# Side-chain preferences of a nanobody against a DUF5615 domain-containing protein

A surface that mixes hydrophobic side chains with charges of both signs poses a chemical problem: a binder must cover the nonpolar parts without leaving charged groups cut off from both water and partners. The site studied here, on a DUF5615 domain-containing protein from Ekhidna, is such a surface. Every structure and effect on binding described below is computed with a structure prediction model rather than measured.

Target sequence: MTKCFLKVKFIIDENISPQVAVIFRSHGLHAYHINEMKSNKKQRVKDDQLRSLTIHKGYIIVTKDDDFVKSFVSRKIPEKLIFVYGLEQKESLLTRMEEVIPDLTPLLEKHDFIEINAHEVRFPFAD

Starting nanobody: QVQLQESGGGLVQAGGSLRLSCAVSGILSGIRYVYWYRQAPGKQRELVAIIFRDSTAYYADSAKGRFTISRDNTKNTVYLQMDNLKPEDTAVYYCNALGPSPTYWGQGTQVTVSS

Structure prediction before any mutation:
């Protein structure tokens, strides 16, 4: 009975490898890739559907799409956002995500918007 | 490495204008967005404006209608045009961006608006 609302939930956007969700789960995070939420291959989840999920379900979006940054700053949708820049090779992406996982839950308690690249974790709205 | 250097600050009377520049050491067209923020003494840093690669702009409520952010990719520079300045705009102004390498913060540029 305890469940989703007691843990931080992540949605990994289409432009990020599904293996990121697997790595998040292996470290105890409640994470799904958007493709895991589809009932069949013909159905594509649109950005508006993802935004709705974050409003109504308390999800955190992990994405490389700066349209989410635009909607975050203008409408506060999604409510929490992780923007990933670069990391185009799967191996470097997975390594980097695994490096940052231990910090994510405490950081997301303090920050609604986190930027990640190969070298930094940044907080553009920090004090 | 991407480095950003702010310039264009100074002392101006209320109602006046300044144009700040953010020079980017690198290819500005490869950077997804550049933001300006400011910090007054004893206050928290606040976002002022963001410009995206497609030149879409966002402004904090304190800046709307008075400030205009723009970019010139041929000069690798982002500008913040500040009009109708008020004493409350007095702060150190910083630009920053997220790129593929560490971004170095500049010292900012001081804007002082006298009444």
């Amino acid at each position: 009975m305890t469940k989703c609302f007691l843990k931080v939930k992540f949605i990994i956007d289409e432009n990020i490898s599904p293996q990121v969700a697997v790595i998040f789960r292996s470290h105890g995070l409640h994470a799904y890739h958007i493709n895991e939420m589809k009932s069949n291959k013909k159905q594509r989840v649109k950005d508006d559907q993802l935004r709705s999920l974050t409003i109504h379900k308390g999800y955190i979006i992990v994405t490389k799409d700066d349209d989410f940054v635009k909607s975050f700053v203008s409408r506060k949708i999604p409510e929490k956002l992780i923007f990933v820049y670069g990391l185009e090779q799967k191996e470097s992406l997975l390594t980097r995500m695994e490096e940052v996982i231990p910090d994510l839950t405490p950081l997301l308690e303090k920050h609604d918007f986190i930027e990640i690249n190969a070298h930094e974790v940044r907080f553009p709205f920090a004090d | 490495q991407v480095q950003l250097q702010e310039s264009g600050g100074g002392l101006v009377q209320a109602g006046g204008s300044l144009r700040l520049s953010c020079a980017v050491s690198g290819i500005l067209s490869g950077i997804r967005y550049v933001y300006w923020y400011r910090q007054a003494p004893g206050k928290q840093r606040e976002l002022v404006a963001i410009i995206f690669r497609d030149s879409t702009a966002y402004y904090a409520d304190s800046a709307k209608g008075r400030f205009t952010i723009s970019r010139d990719n041929t000069k690798n520079t982002v500008y913040l045009q500040m009009d109708n300045l008020k004493p409350e705009d007095t702060a150190v102004y910083y630009c920053n961006a997220l790129g593929p390498s560490p971004t170095y913060w500049g010292q900012g540029t001081q804007v002082t608006v006298s009444s």

Numbering is sequential along each chain and follows no antibody scheme. In the starting model, the nanobody's CDR2 loop lies against a target helix carrying Val69, Lys70 and Val73. CDR3 covers strands bearing target Phe83, Tyr85, Glu115 and Arg122, and CDR1 spans both regions. All mutations are in the binder, each made on the working design, the best so far.

## 1. Ser29Ala

Ser29 in CDR1 has no stable contact with the target. Changing it to alanine is predicted to be helpful, and the mutation is carried forward. Ala29 makes no stable contact either. Elsewhere, binder Tyr58 trades target Ser74 for Phe125, and binder Tyr35 loses a hydrogen bond to target Arg122. These shifts do not clearly explain the gain.

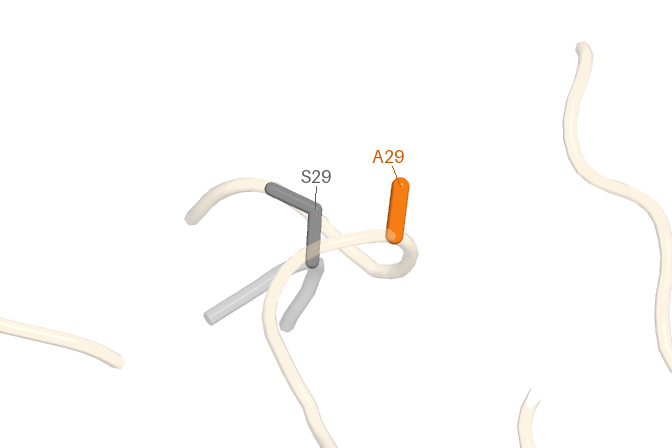
Ser29Ala, with the old side chain gray and the new one orange; target residues, blue in close-ups, are too distant to appear here. Dashes in these pictures mark polar contacts in a single prediction; a bond that most other predictions lack is treated as absent in the text.

## 2. Phe52Leu and Asp54Thr

In CDR2, Phe52 rests on target Val69, Lys70 and Val73, while Asp54 forms a salt bridge with that lysine. The double mutant ranks far lower and cannot be placed reliably on the target. Losing the aromatic face, the negative charge or both may loosen the hold on the helix.

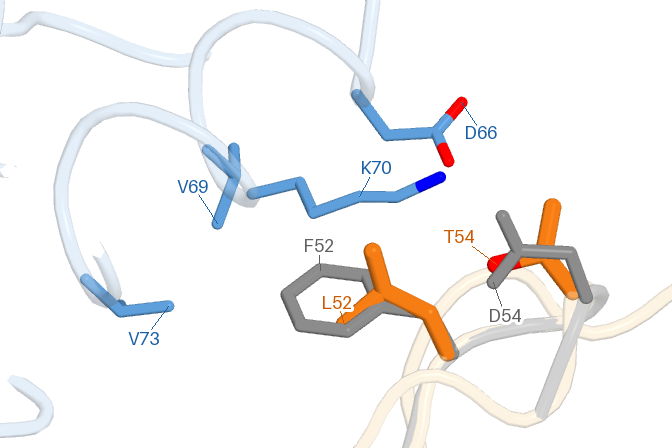
Phe52Leu and Asp54Thr, laid onto the earlier design's pose beside target Asp66, Val69, Lys70 and Val73.

## 3. Asn96Tyr

Asn96 in CDR3 hydrogen-bonds to target Arg122. Tyrosine here is expected to reduce affinity sharply. It keeps a hydrogen bond and also lies against the arginine, but binder Arg32 and Tyr33 lose their contacts with target Asp66, including a salt bridge. The bulky ring may fit only by displacing CDR1.

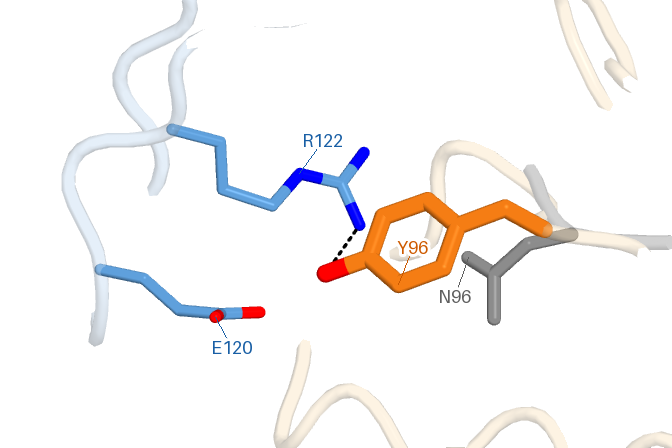
Asn96Tyr with target Glu120 and Arg122.

## 4. Phe52Tyr

This mutation adds a hydroxyl to the ring that covers target Val69, Lys70 and Val73. It is predicted to be very harmful, and no dependable binding pose emerges. Since nothing else changes, position 52 itself is sensitive. The site plausibly offers the hydroxyl too little room, or no partner to replace the water it sheds.

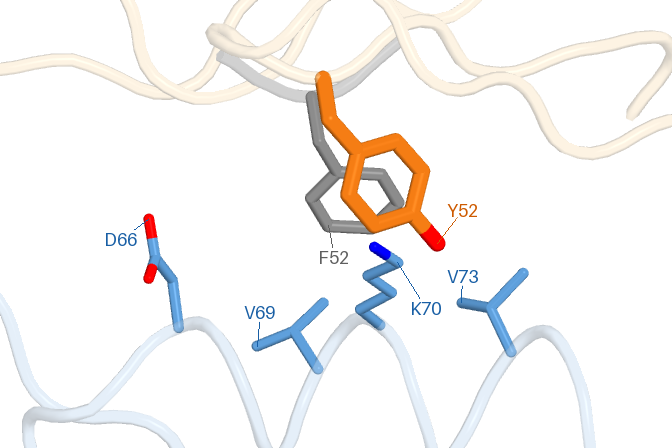
Phe52Tyr near target Asp66, Val69, Lys70 and Val73.

## 5. Phe52Ser and Ser101Leu

Serine replaces the Phe52 ring on the target helix, and leucine replaces CDR3 Ser101, whose backbone hydrogen-bonds to target Asn117. The mutant ranks much lower, with an uncertain placement. A small polar side chain probably cannot cover the helix's valines, although the leucine may share responsibility.

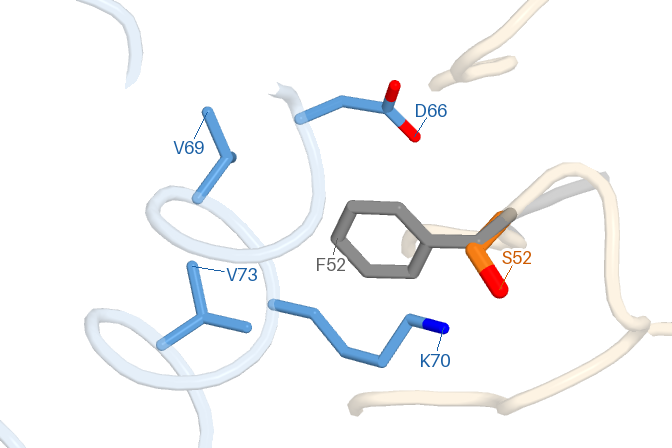
Phe52Ser, superposed on the earlier design's pose with target Asp66, Val69, Lys70 and Val73.

## 6. Phe52Met and Tyr58Phe

Both CDR2 rings touch target Val73, with Phe52 also reaching target Val69 and Lys70, and Tyr58 reaching target Phe125. Replacing them with methionine and phenylalanine is expected to reduce affinity greatly. The model again finds no reliable pose. Methionine is hydrophobic but flexible and may be a poor substitute for a flat ring, though its effect is not isolated here.

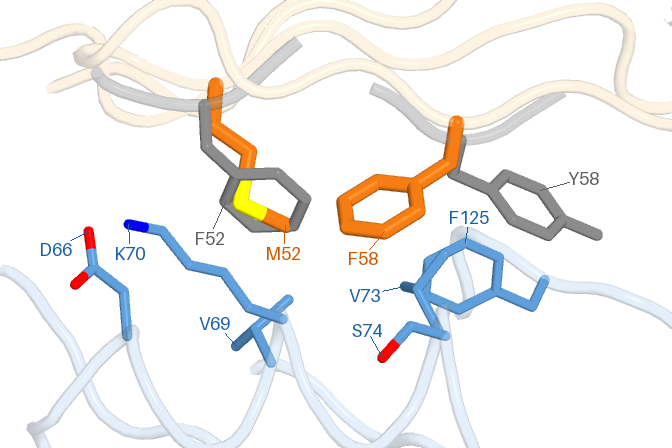
Phe52Met and Tyr58Phe with target residues including Val69, Lys70, Val73 and Phe125.

## 7. Asp54Gly and Leu98Phe

Asp54 pairs with target Lys70, and CDR3 Leu98 sits among target Phe83, Tyr85, Glu115, Asn117 and Arg122. Together, the two mutations are predicted to be strongly harmful. Gly54 gives up the salt bridge, while Phe98 keeps the leucine's partners and adds target Ile116. Binder Arg32, Tyr33 and Tyr35 all lose contacts. The missing charge pair, crowding by the larger ring, or both could outweigh the added packing.

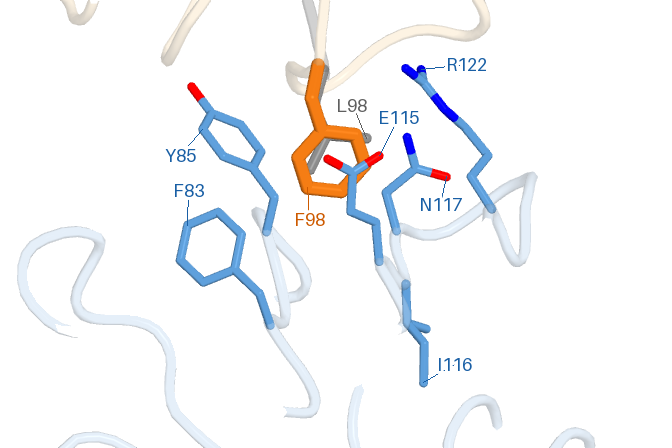
Leu98Phe among target Phe83, Tyr85, Glu115, Ile116, Asn117 and Arg122.

## 8. Arg32His and Pro102Arg

CDR1 Arg32 forms a salt bridge with target Asp66 and a hydrogen bond to the backbone of target Lys64. CDR3 Pro102 leans on target His119. The double mutant ranks higher and becomes the working design.

His32 gives up the arginine's contacts and settles against target Phe83 and Tyr85, while Arg102 both touches and hydrogen-bonds to target His119. A compact ring may suit the aromatic patch, and the new hydrogen bond may help, but neither mutation can be credited alone.

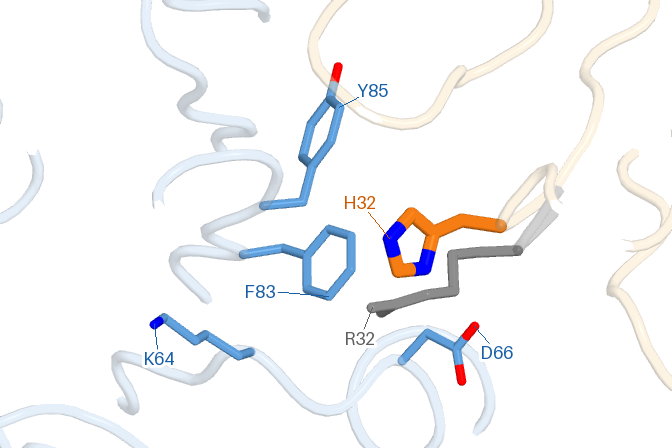
Arg32His with target Lys64, Asp66, Phe83 and Tyr85.

## 9. Ile50Asp

Ile50 in CDR2 only grazes target Val73 and Phe125. Aspartate at this position is predicted to be severely harmful and leaves the pose unresolved. A carboxylate between nonpolar groups would probably lose water without gaining a partner, so even a light contact can restrict which chemistry fits.

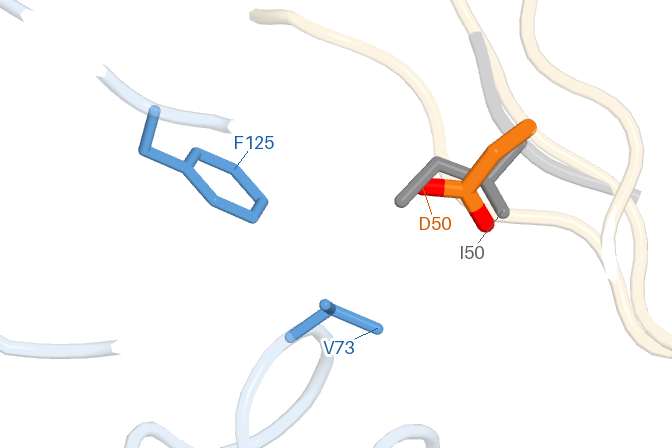
Ile50Asp, laid onto the earlier design's pose near target Val73 and Phe125.

## 10. Asn96Asp

The amide that hydrogen-bonds to target Arg122 becomes a carboxylate of similar size. This mutant ranks lower. Asp96 does form a salt bridge with the arginine, and binder Ile50 gains packing against target Phe125, so the contacts do not explain the loss. The cost of burying a charge near target Glu115 and Glu120 is one possibility.

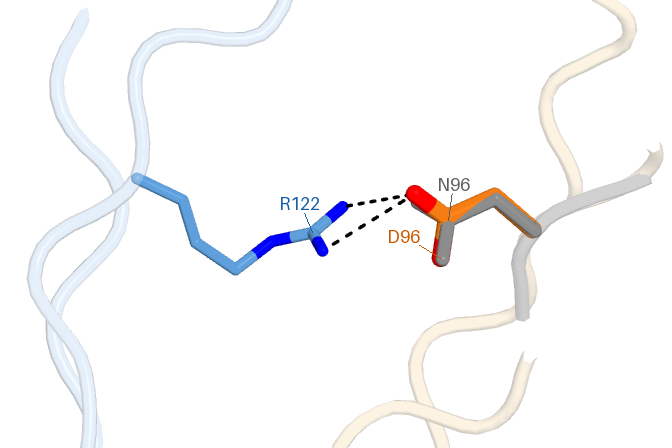
Asn96Asp beside target Arg122.

## 11. Tyr33Asn and Arg102Leu

CDR1 Tyr33 contacts target Asp66, Val69, Phe83 and Glu115, hydrogen-bonding to the last, and Arg102 hydrogen-bonds to target His119. Mutating both is expected to reduce affinity substantially. Asn33 makes only a hydrogen bond to target Asp66, and Leu102 touches target His119 without bonding to it. Asparagine is probably too short to bridge helix and strands, although the change at 102 may contribute.

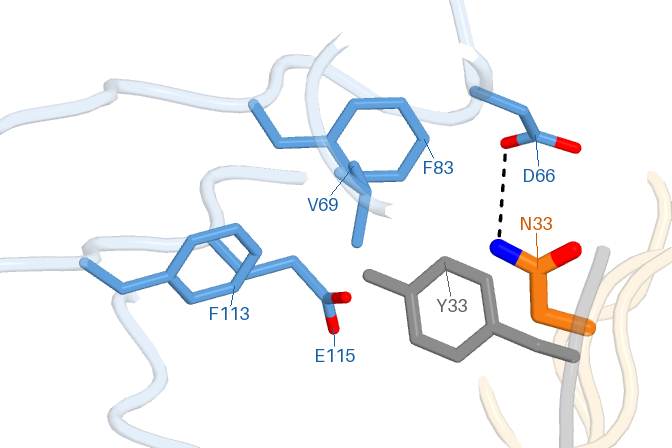
Tyr33Asn with target Asp66, Val69, Phe83, Phe113 and Glu115.

## 12. Tyr33Asn and Tyr35Thr

Both CDR1 tyrosines hydrogen-bond to target Glu115, and Tyr35 also rests against target Pro124. With both shortened, the mutant ranks far lower and has no well-defined pose. The replacements remain polar but probably lack the reach to satisfy the glutamate and the surface to cover its neighbors.

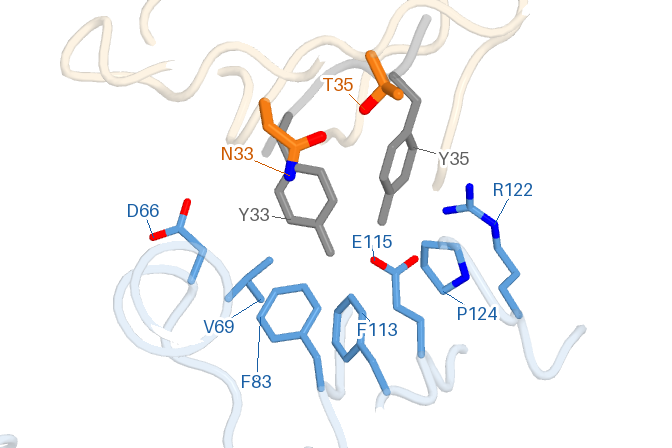
Tyr33Asn and Tyr35Thr with target residues including Val69, Phe83, Glu115 and Pro124.

## 13. Leu98Val

In the working design, Leu98 touches target Phe83, Tyr85 and Glu115. Valine is expected to enhance affinity, and the mutation is kept. Val98 contacts only target Tyr85, while binder Ile50 gains packing against target Phe125. A smaller hydrophobic side chain may let the rest of the interface seat better, even as local contacts are lost.

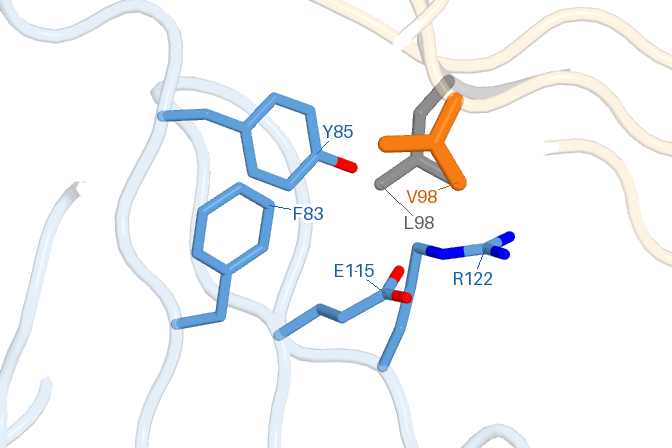
Leu98Val with target Phe83, Tyr85, Glu115 and Arg122.

## 14. Tyr58Phe and Thr103Ser

Tyr58 lies against target Val73 and Phe125, while CDR3 Thr103 hydrogen-bonds to target Glu120 and touches target Arg122. The pair is predicted to be harmless but brings no clear gain and is not kept. Phe58 retains only target Val73, and Ser103 hydrogen-bonds to both of the threonine's partners. Unless opposing effects cancel, the Tyr58 hydroxyl is dispensable, which points to methionine as the likelier problem in mutant 6.

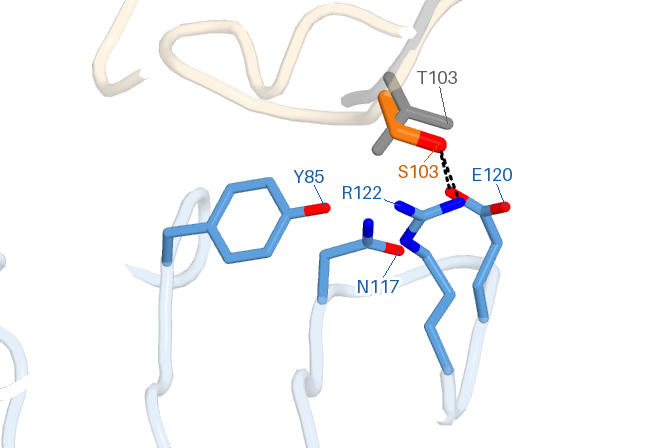
Thr103Ser with target Tyr85, Asn117, Glu120 and Arg122.

## 15. Arg102Lys

Arg102 now makes only glancing contact with target Tyr85, Asn117 and His119. The lysine mutant ranks about the same, so arginine stays. Lysine keeps the positive charge and brushes the same residues, suggesting that arginine's guanidinium group has no special role here.

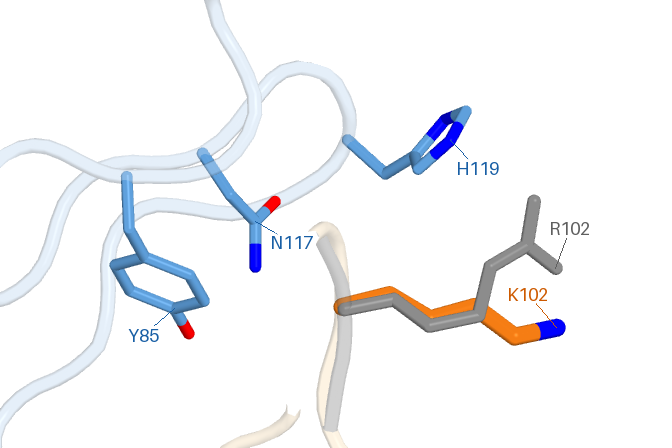
Arg102Lys near target Tyr85, Asn117 and His119.

## 16. Arg102Val

Valine removes both charge and length from the side chain that skims target Tyr85, Asn117 and His119. Affinity is expected to remain about level, and the working design is unchanged. Val102 is just as loosely engaged, while binder Thr103 gains contact with target Tyr85. Positive charge thus appears unnecessary at 102, although any benefit of removing the original proline remains untested on its own.

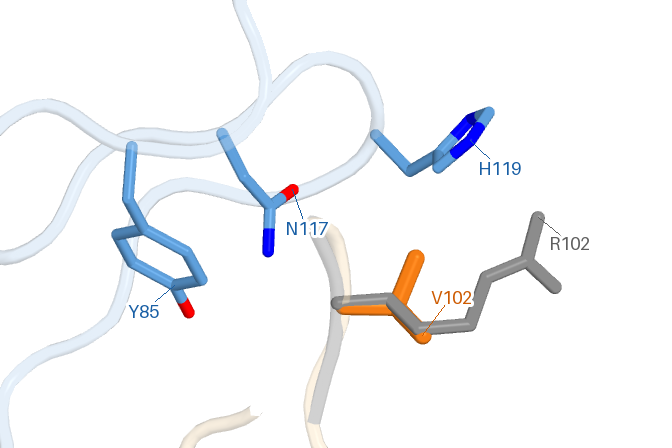
Arg102Val near target Tyr85, Asn117 and His119.

## The final design

The best design overall is mutant 13, which carries Ser29Ala, Arg32His, Leu98Val and Pro102Arg. It ranks far higher than the starting nanobody, and its interface is predicted with confidence.

Final sequence: QVQLQESGGGLVQAGGSLRLSCAVSGILAGIHYVYWYRQAPGKQRELVAIIFRDSTAYYADSAKGRFTISRDNTKNTVYLQMDNLKPEDTAVYYCNAVGPSRTYWGQGTQVTVSS

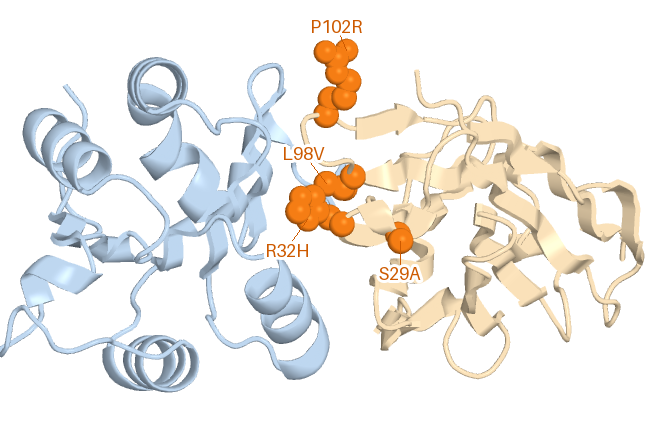
The final complex, with the target pale blue, the binder pale orange and side chains that differ from the start as orange spheres.

## What the target wants from a binder

The predictions favor an aromatic core with polar groups placed to meet the target's charges. Binder Phe52 covers the helix at target Val69, Lys70 and Val73, and every mutant that replaces it ranks far lower, even with tyrosine alone. Binder Tyr33 and Tyr35 combine broad packing with hydrogen bonds to target Glu115.

Around this core, the favored binder has a nonpolar residue at 50, a small neutral amide at 96 and a compact hydrophobic residue at 98. Alanine is preferred to serine at 29, for unclear reasons. In the final model, binder His32 touches target Phe83 and hydrogen-bonds to target Asp66, while binder Arg53 and Asp54 pair with target Asp66 and Lys70, respectively. None of these three is tested alone. Binder position 102 accepts arginine, lysine or valine, and Phe58 and Ser103 are tolerated together.

The predictions disfavor replacing Phe52, shortening the CDR1 tyrosines, introducing aspartate at 50 or 96, and placing a large ring at 96. They also disfavor a ring at 98 combined with the loss of Asp54. An added contact or salt bridge is not enough to improve predicted binding, and each is best judged by how the whole interface responds.